# Fitting a nanobody to a charged helix on a Streptomyces helix-turn-helix protein

A helix that mixes glutamates, arginines and a lysine with exposed leucines is an awkward surface to bind. Covering the leucines means approaching the charges, which give up water reluctantly unless they get polar partners in return. This site on a Streptomyces helix-turn-helix protein posed that problem, with neighboring loops adding more polar and greasy groups.

The target: MGDQVWEDGDMRAEKPRSYVIEGQWPYAVLDEEAPVAAHYGQEVALRVAEAMKLRGLTQEALARRADLGQVTISRVLQGEVYPDLVTLAKLEQALRADVYPTGLYRVHE

The starting nanobody: QVQLVESGGGLVQPGRSLRLSCAASGYTDRIYYRAWYRQAPGKQRELVASIFISEGTEYADSVKGRFTISRDNGKNTVYLQMNSLKPEDTAVYYCNVIAGDYWGQGTQVTVSS

Structure prediction before any mutation:
Amino acid sequence: MGDQVWEDGDMRAEKPRSYVIEGQWPYAVLDEEAPVAAHYGQEVALRVAEAMKLRGLTQEALARRADLGQVTISRVLQGEVYPDLVTLAKLEQALRADVYPTGLYRVHE
Amino acid sequence: QVQLVESGGGLVQPGRSLRLSCAASGYTDRIYYRAWYRQAPGKQRELVASIFISEGTEYADSVKGRFTISRDNGKNTVYLQMNSLKPEDTAVYYCNVIAGDYWGQGTQVTVSS
């Protein structure tokens, strides 16, 4: 029986906004070493924010329309989480807009 | 220090086209999100078109199908091609290459008979 190796190490990237080196999330420059997922989180936040402006929606109104918690919307916008597939699908349906940034990986290769 | 210069505005008749340019210098070569806004007299500034880091684009409903946003990263320039212009497109047009808090003088577009 050897010493315990921790399996609960941080296998996931830090929260998206933690990679900001310049500017204010989501309108910011991310660390060159940021994982591609952080860039996806950033563009999701940008797309949600823009769609809200175009539709005249508050976070509260969007949350009701998408059947999501307002805290969930806030965390996506603030870069506190990597949104999951269910959250993305609900946001796209409620906003009637593409939120998933198809092809973003090509910019970060 | 960021400098944004919008150009290409003017007085045109309805149905005509204009192409706006926004050249950026300094810091903005690191910021990929860019957008055009417009403000008509007595109205609030409104988002017109965006180009995202992925090169995806989005448009306000009032301009969709008529306006096209594009960029040339080699020249650090964003364009707005405006076709089939209408009197309600009359406004000062601003580009945005930083977090929405910085506004230059813009370029005037006037669509009138």

All structures and binding effects here were computed, and none was measured. Numbering is sequential along each chain and follows no antibody scheme.

At the start, the nanobody's CDR2 lay along the helix. Its F52 rested against target E43, L46, R47 and E50, while its S50 hydrogen-bonded to target E50 and its S54 to target E43 and R47. CDR1 and CDR3 reached the target loop around Y27. Each mutant was built on the running best and compared with it, and all edits were to the nanobody.

## I53D/E58D

This mutant was predicted to bind far worse, with no reliable placement on the target. In CDR2, I53 had touched target L104 and made a backbone hydrogen bond to target E43, while E58 had lain against target E50. Both new aspartates would sit near target glutamates, so repulsion was plausible, as was the loss of a greasy contact.

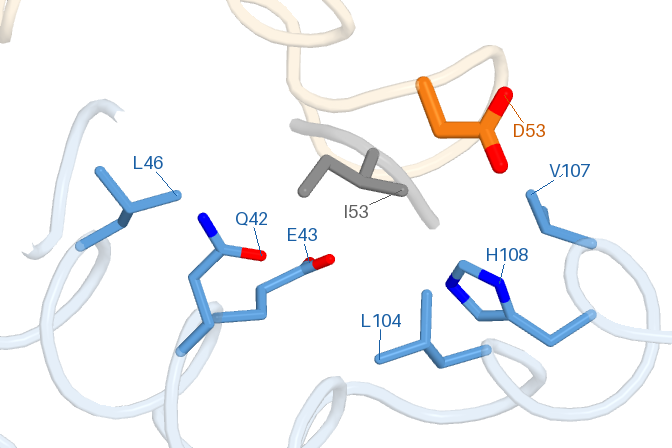
I53D laid onto the earlier design's pose near target E43, L104 and V107, with the old side chain gray, the new one orange and target residues blue. Each close-up shows one of several predicted models, with close polar atoms joined by dashes; the description keeps to bonds found in a majority of the models.

## F52L/E58L

The pair was computed to be strongly unfavorable. L52 kept target E43, L46 and R47 but fell short of E50, and the nanobody lost its S50 hydrogen bond to target E50 and its S54 backbone bond to target E43. L58 added a contact with target L54. The smaller side chain at 52 may have unsettled CDR2, though the edits were not separated.

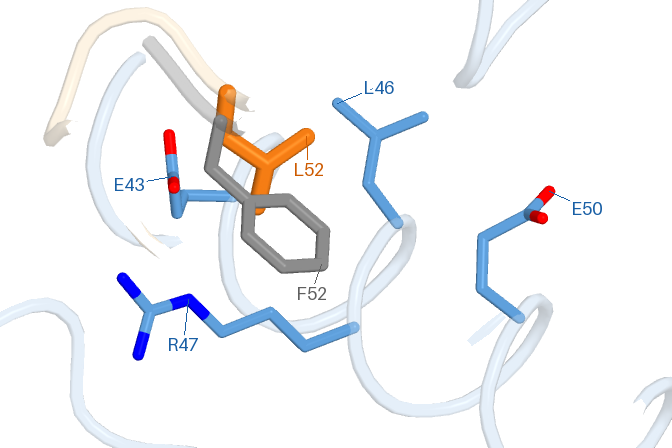
F52L with target E43, L46, R47 and E50.

## R30K/Y33V

These CDR1 edits were predicted to bind better and became the running best. K30 stayed against target V29 but lacked the arginine's salt bridge to target E22. V33 made no consistent contact, where the tyrosine had touched target Y27 and L46. Elsewhere, nanobody E58 gained a salt bridge to target R55, although nanobody K64 also approached that positive charge and nanobody Y37 lost its hydrogen bond to target K53. These contacts did not readily explain the gain.

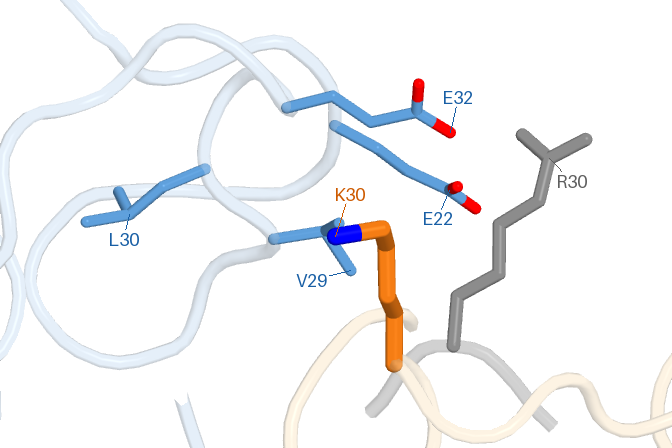
R30K with target E22, V29, L30 and E32.

## F52L/S54G

Predicted binding fell sharply, and no convincing complex emerged. Leucine removed the ring that had spanned target E43, L46, R47 and E50. Glycine removed the hydroxyl from a residue bonded to target E43 and R47, and probably made CDR2 floppier too.

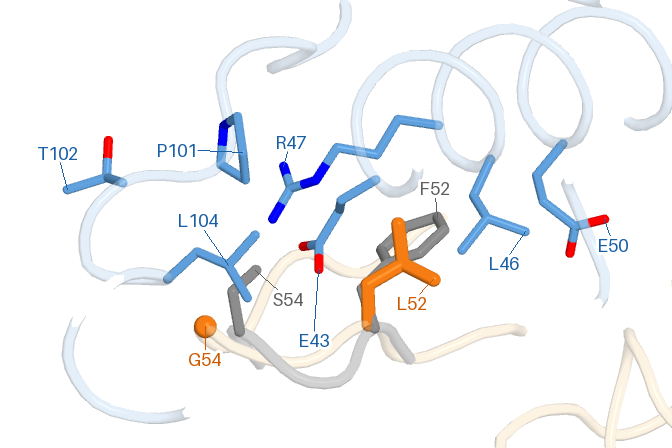
F52L/S54G laid onto the earlier design's pose near target E43, L46, R47, E50 and L104.

## F52L/G56F

This combination was also computed to be highly unfavorable, leaving the binding geometry uncertain. G56 had only grazed target R47. A ring there evidently did not make up for the one removed from position 52, and replacing a loop glycine may have added strain.

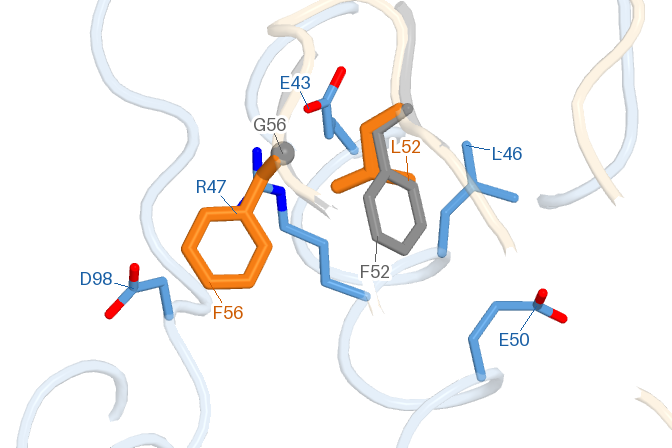
F52L/G56F laid onto the earlier design's pose near target E43, L46, R47, E50 and D98.

## K30R/F52K

The mutant was predicted to bind much worse and could not be placed with confidence. Position 30, beside target V29, merely regained its starting arginine, which made F52K the likelier cause. Lysine might pair with target E43 or E50, but it would also bring charge near target R47 and cover target L46 poorly.

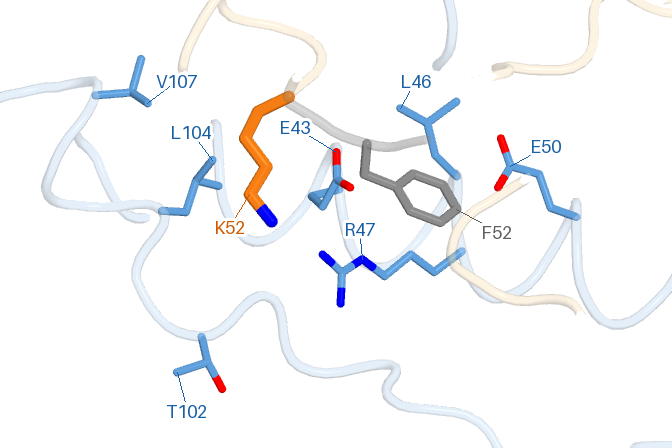
F52K with target E43, L46, R47 and E50.

## F52W/I53L

Two conservative edits were computed to be very unfavorable, with no dependable structure for the complex. I53 had only brushed target E43, L104 and V107, whereas F52 had sat squarely on the helix. Tryptophan may have been too large for that spot, though leucine's different branching could also have disturbed CDR2.

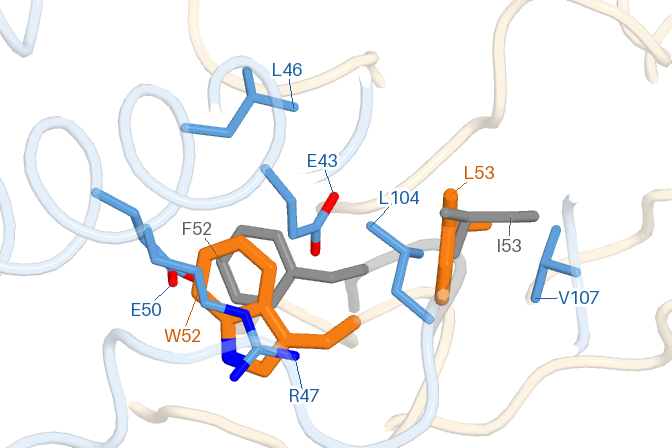
F52W/I53L with target E43, L46, R47, E50, L104 and V107.

## S54E/A99W

Here too the prediction was far worse binding, without a trustworthy arrangement. Glutamate put a long acidic side chain where S54 had hydrogen-bonded to target E43 and R47, inviting repulsion from the former. In CDR3, tryptophan added considerable bulk where A99 had touched target A28. Either could have been responsible.

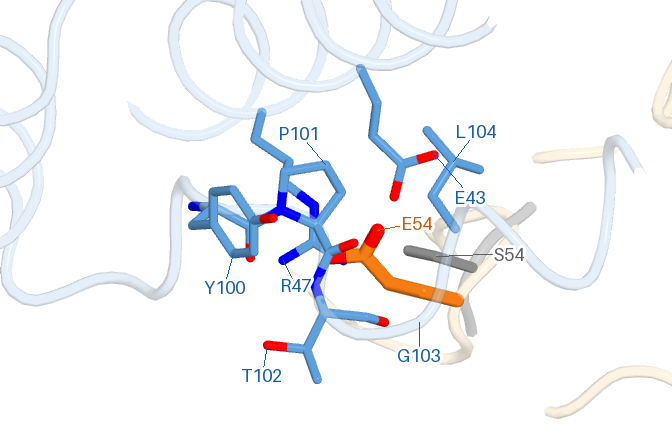
S54E laid onto the earlier design's pose near target E43, R47, P101 and L104.

## Y32Q/I98N

This mutant was predicted to bind better and was carried forward. Y32 had made only glancing contact with target L46, whereas Q32 settled against target Y27. In CDR3, N98 kept the isoleucine's contact with target Y27 but gave up L46. Nanobody V33 now reached target Y27 too, and nanobody Y37 recovered its hydrogen bond to target K53, while the salt bridge from nanobody E58 disappeared. Slimmer, polar side chains may have let the loops fit more closely around the target's tyrosine.

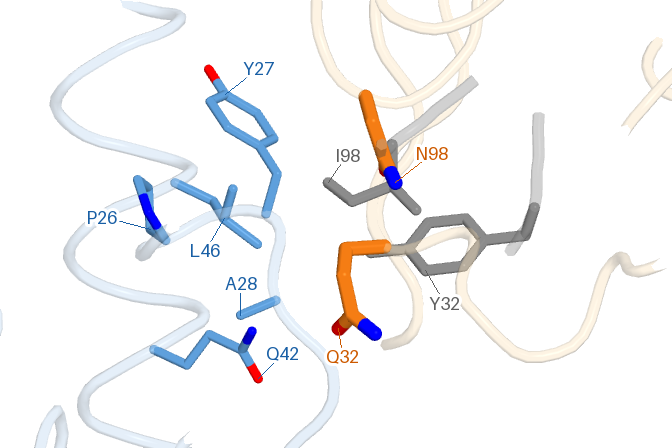
Y32Q/I98N with target P26, Y27, A28, Q42 and L46, the old binder laid onto the new pose.

## K30I/E58L

The pair was computed to be favorable and became the new running best. I30 rested on target A28, where the lysine had only skimmed E22, Y27 and V29. L58 traded the glutamate's hydrogen bond to the backbone of target A51 for contacts across target E50, A51 and L54. Covering a greasy patch while removing an acid near target E50 made chemical sense.

Nanobody Q32 also gained a hydrogen bond to target Q42, and nanobody D61 formed a salt bridge with target R55 as nanobody K64 moved away. Neither edit could take sole credit, but the result suggested that F52L had caused the earlier F52L/E58L loss.

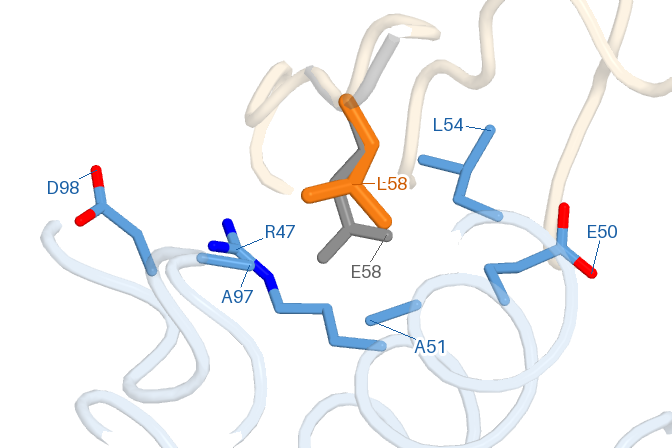
E58L with target R47, E50, A51, L54 and A97.

## D29N/S54D

These edits were predicted to bind worse. D54 made a salt bridge with target R47 and a hydrogen bond to the backbone of target G103, but it replaced the serine's bonds to target E43 with a close approach of two negative charges. In CDR1, N29 sat more firmly on target V29, yet nanobody Y27 and Q32 lost their hydrogen bonds to target E22 and Q42. The new salt bridge apparently could not repay those costs.

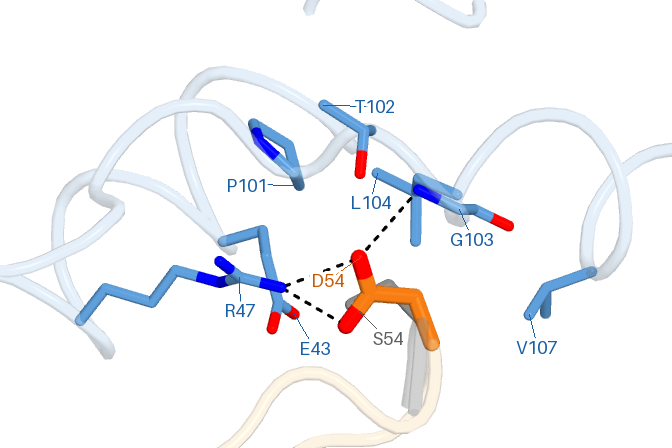
S54D with target E43, R47, P101, G103 and L104.

## V33S/S54I

The computed effect was strongly unfavorable. S33 hydrogen-bonded to target E50 but gave up the valine's contact with target Y27. I54 lay against target G103, L104 and V107 and made none of the serine's bonds to target E43 and R47, and nanobody F52 lost touch with target E43. Extra greasy contact seemed a poor substitute for partnering those charges.

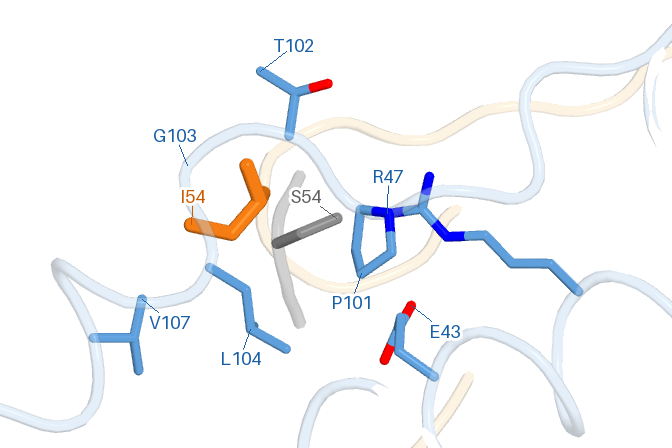
S54I with target E43, R47, G103, L104 and V107.

## Y27L/A99K

Predicted binding declined with this pair. The nanobody's Y27, in CDR1, had leaned on target E22 and hydrogen-bonded to it, whereas leucine found no lasting partner. K99 touched the target's own Y27, as the alanine had, without gaining a salt bridge. The bond from nanobody Q32 to target Q42 also vanished, so a loosened CDR1 was a plausible explanation.

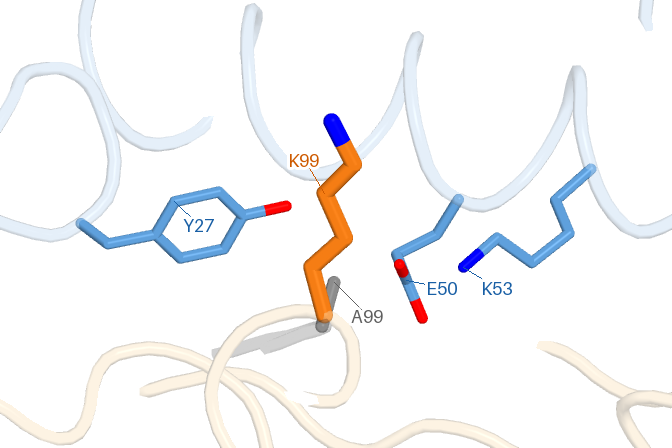
A99K with target Y27, E50 and K53.

## Q32L/F52L

This mutant was predicted to bind far worse. L32 still touched target Y27 and L46, but it could not reproduce the glutamine's hydrogen bonds to target Q42 and the backbone of target A28. L52 again missed target E50, and nanobody S54 lost its backbone bond to target E43. Both CDR1 and CDR2 had given up polar contacts.

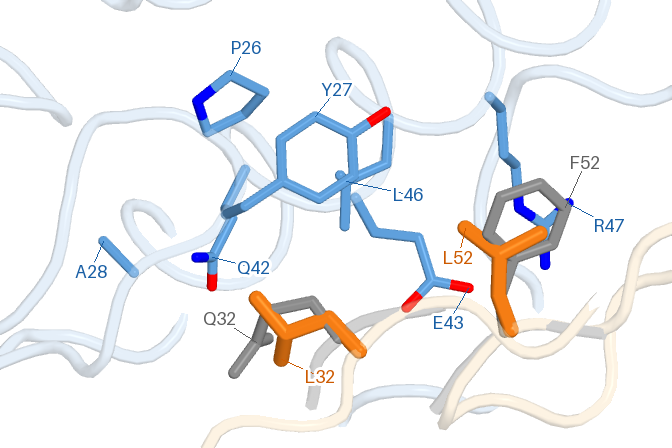
Q32L/F52L with target Y27, A28, Q42, E43, L46 and R47.

## S54G/L58K

A large loss of binding was predicted, and the nanobody had no well-defined position. Glycine again removed the hydroxyl beside target E43 and R47. Lysine put a charge where L58 had covered target A51 and L54, and any attraction to nearby target E50 did not rescue the pair.

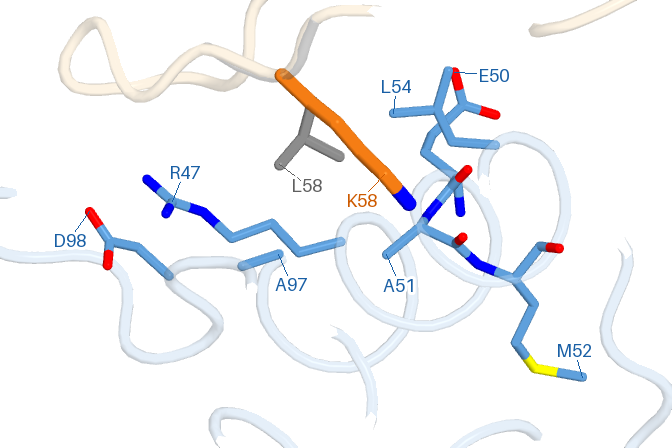
L58K laid onto the earlier design's pose near target E50, A51, L54 and D98.

## I53R/A99S

These edits were computed to be roughly neutral and were not kept. R53 only brushed target H39, E43, L104 and V107, where the isoleucine had rested on the latter two. S99 kept the contact with target Y27 and added a hydrogen bond to target K53. Either both positions were tolerant, or a loss and a gain canceled.

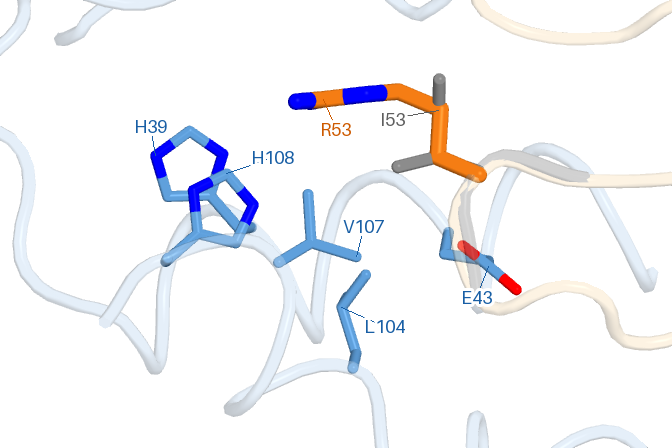
I53R with target H39, E43, L104, V107 and H108.

## Q32K/F52L

The mutant was computed to be markedly unfavorable. K32 stayed against target Y27 and L46 but lost the glutamine's hydrogen bonds to target A28 and Q42, probably because an amine cannot both donate and accept as an amide does. L52 once more lacked the contact with target E50. Since every mutant carrying F52L had fared badly, the cost of Q32K itself remained unclear.

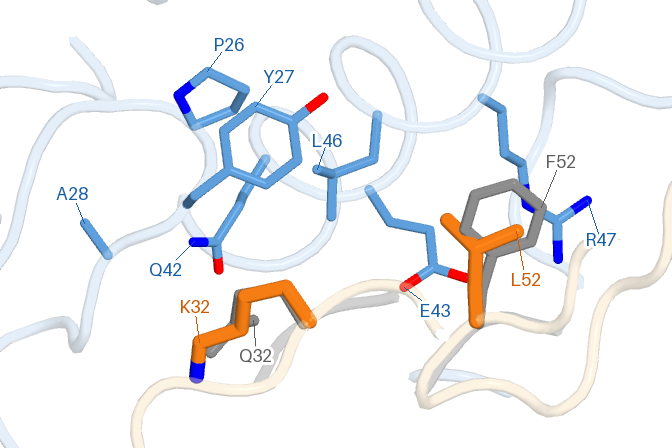
Q32K/F52L with target Y27, A28, Q42, E43, L46 and R47.

## The resulting design

The overall best came from the K30I/E58L mutant and differed from the start by R30I/Y32Q/Y33V/E58L/I98N. It was predicted to bind far better than the starting nanobody, with a confidently modelled interface.

Its sequence: QVQLVESGGGLVQPGRSLRLSCAASGYTDIIQVRAWYRQAPGKQRELVASIFISEGTLYADSVKGRFTISRDNGKNTVYLQMNSLKPEDTAVYYCNVNAGDYWGQGTQVTVSS

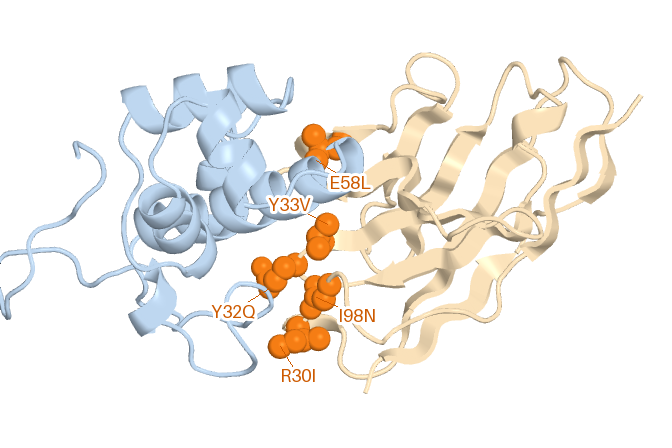
The final complex, with the target pale blue, the nanobody pale orange and side chains that differ from the start as orange spheres.

## What this target wants

The predictions favored a CDR2 built around F52 and S54. Phenylalanine spanned target E43, L46, R47 and E50, while the small, neutral serine bonded to both target E43 and R47. Every mutant with leucine, lysine or tryptophan at 52, or glycine, aspartate, glutamate or isoleucine at 54, was predicted to bind worse, although each carried a second edit.

Around that core, the predictions favored leucine at nanobody position 58 over target A51 and L54, and glutamine at 32 bonding to target Q42 and the A28 backbone. Modestly sized I30, V33 and N98 suited the target loop around Y27 and A28. The nanobody's Y27, Y37, S50 and D61 supplied polar partners for target E22, K53, E50 and R55, respectively.

The predictions argued against crowding acids near target E43 and E50, and against trading the hydrogen bonds at nanobody positions 27, 32 and 54 for greasy side chains. They favored covering the helix's nonpolar patches while leaving its charges with polar partners.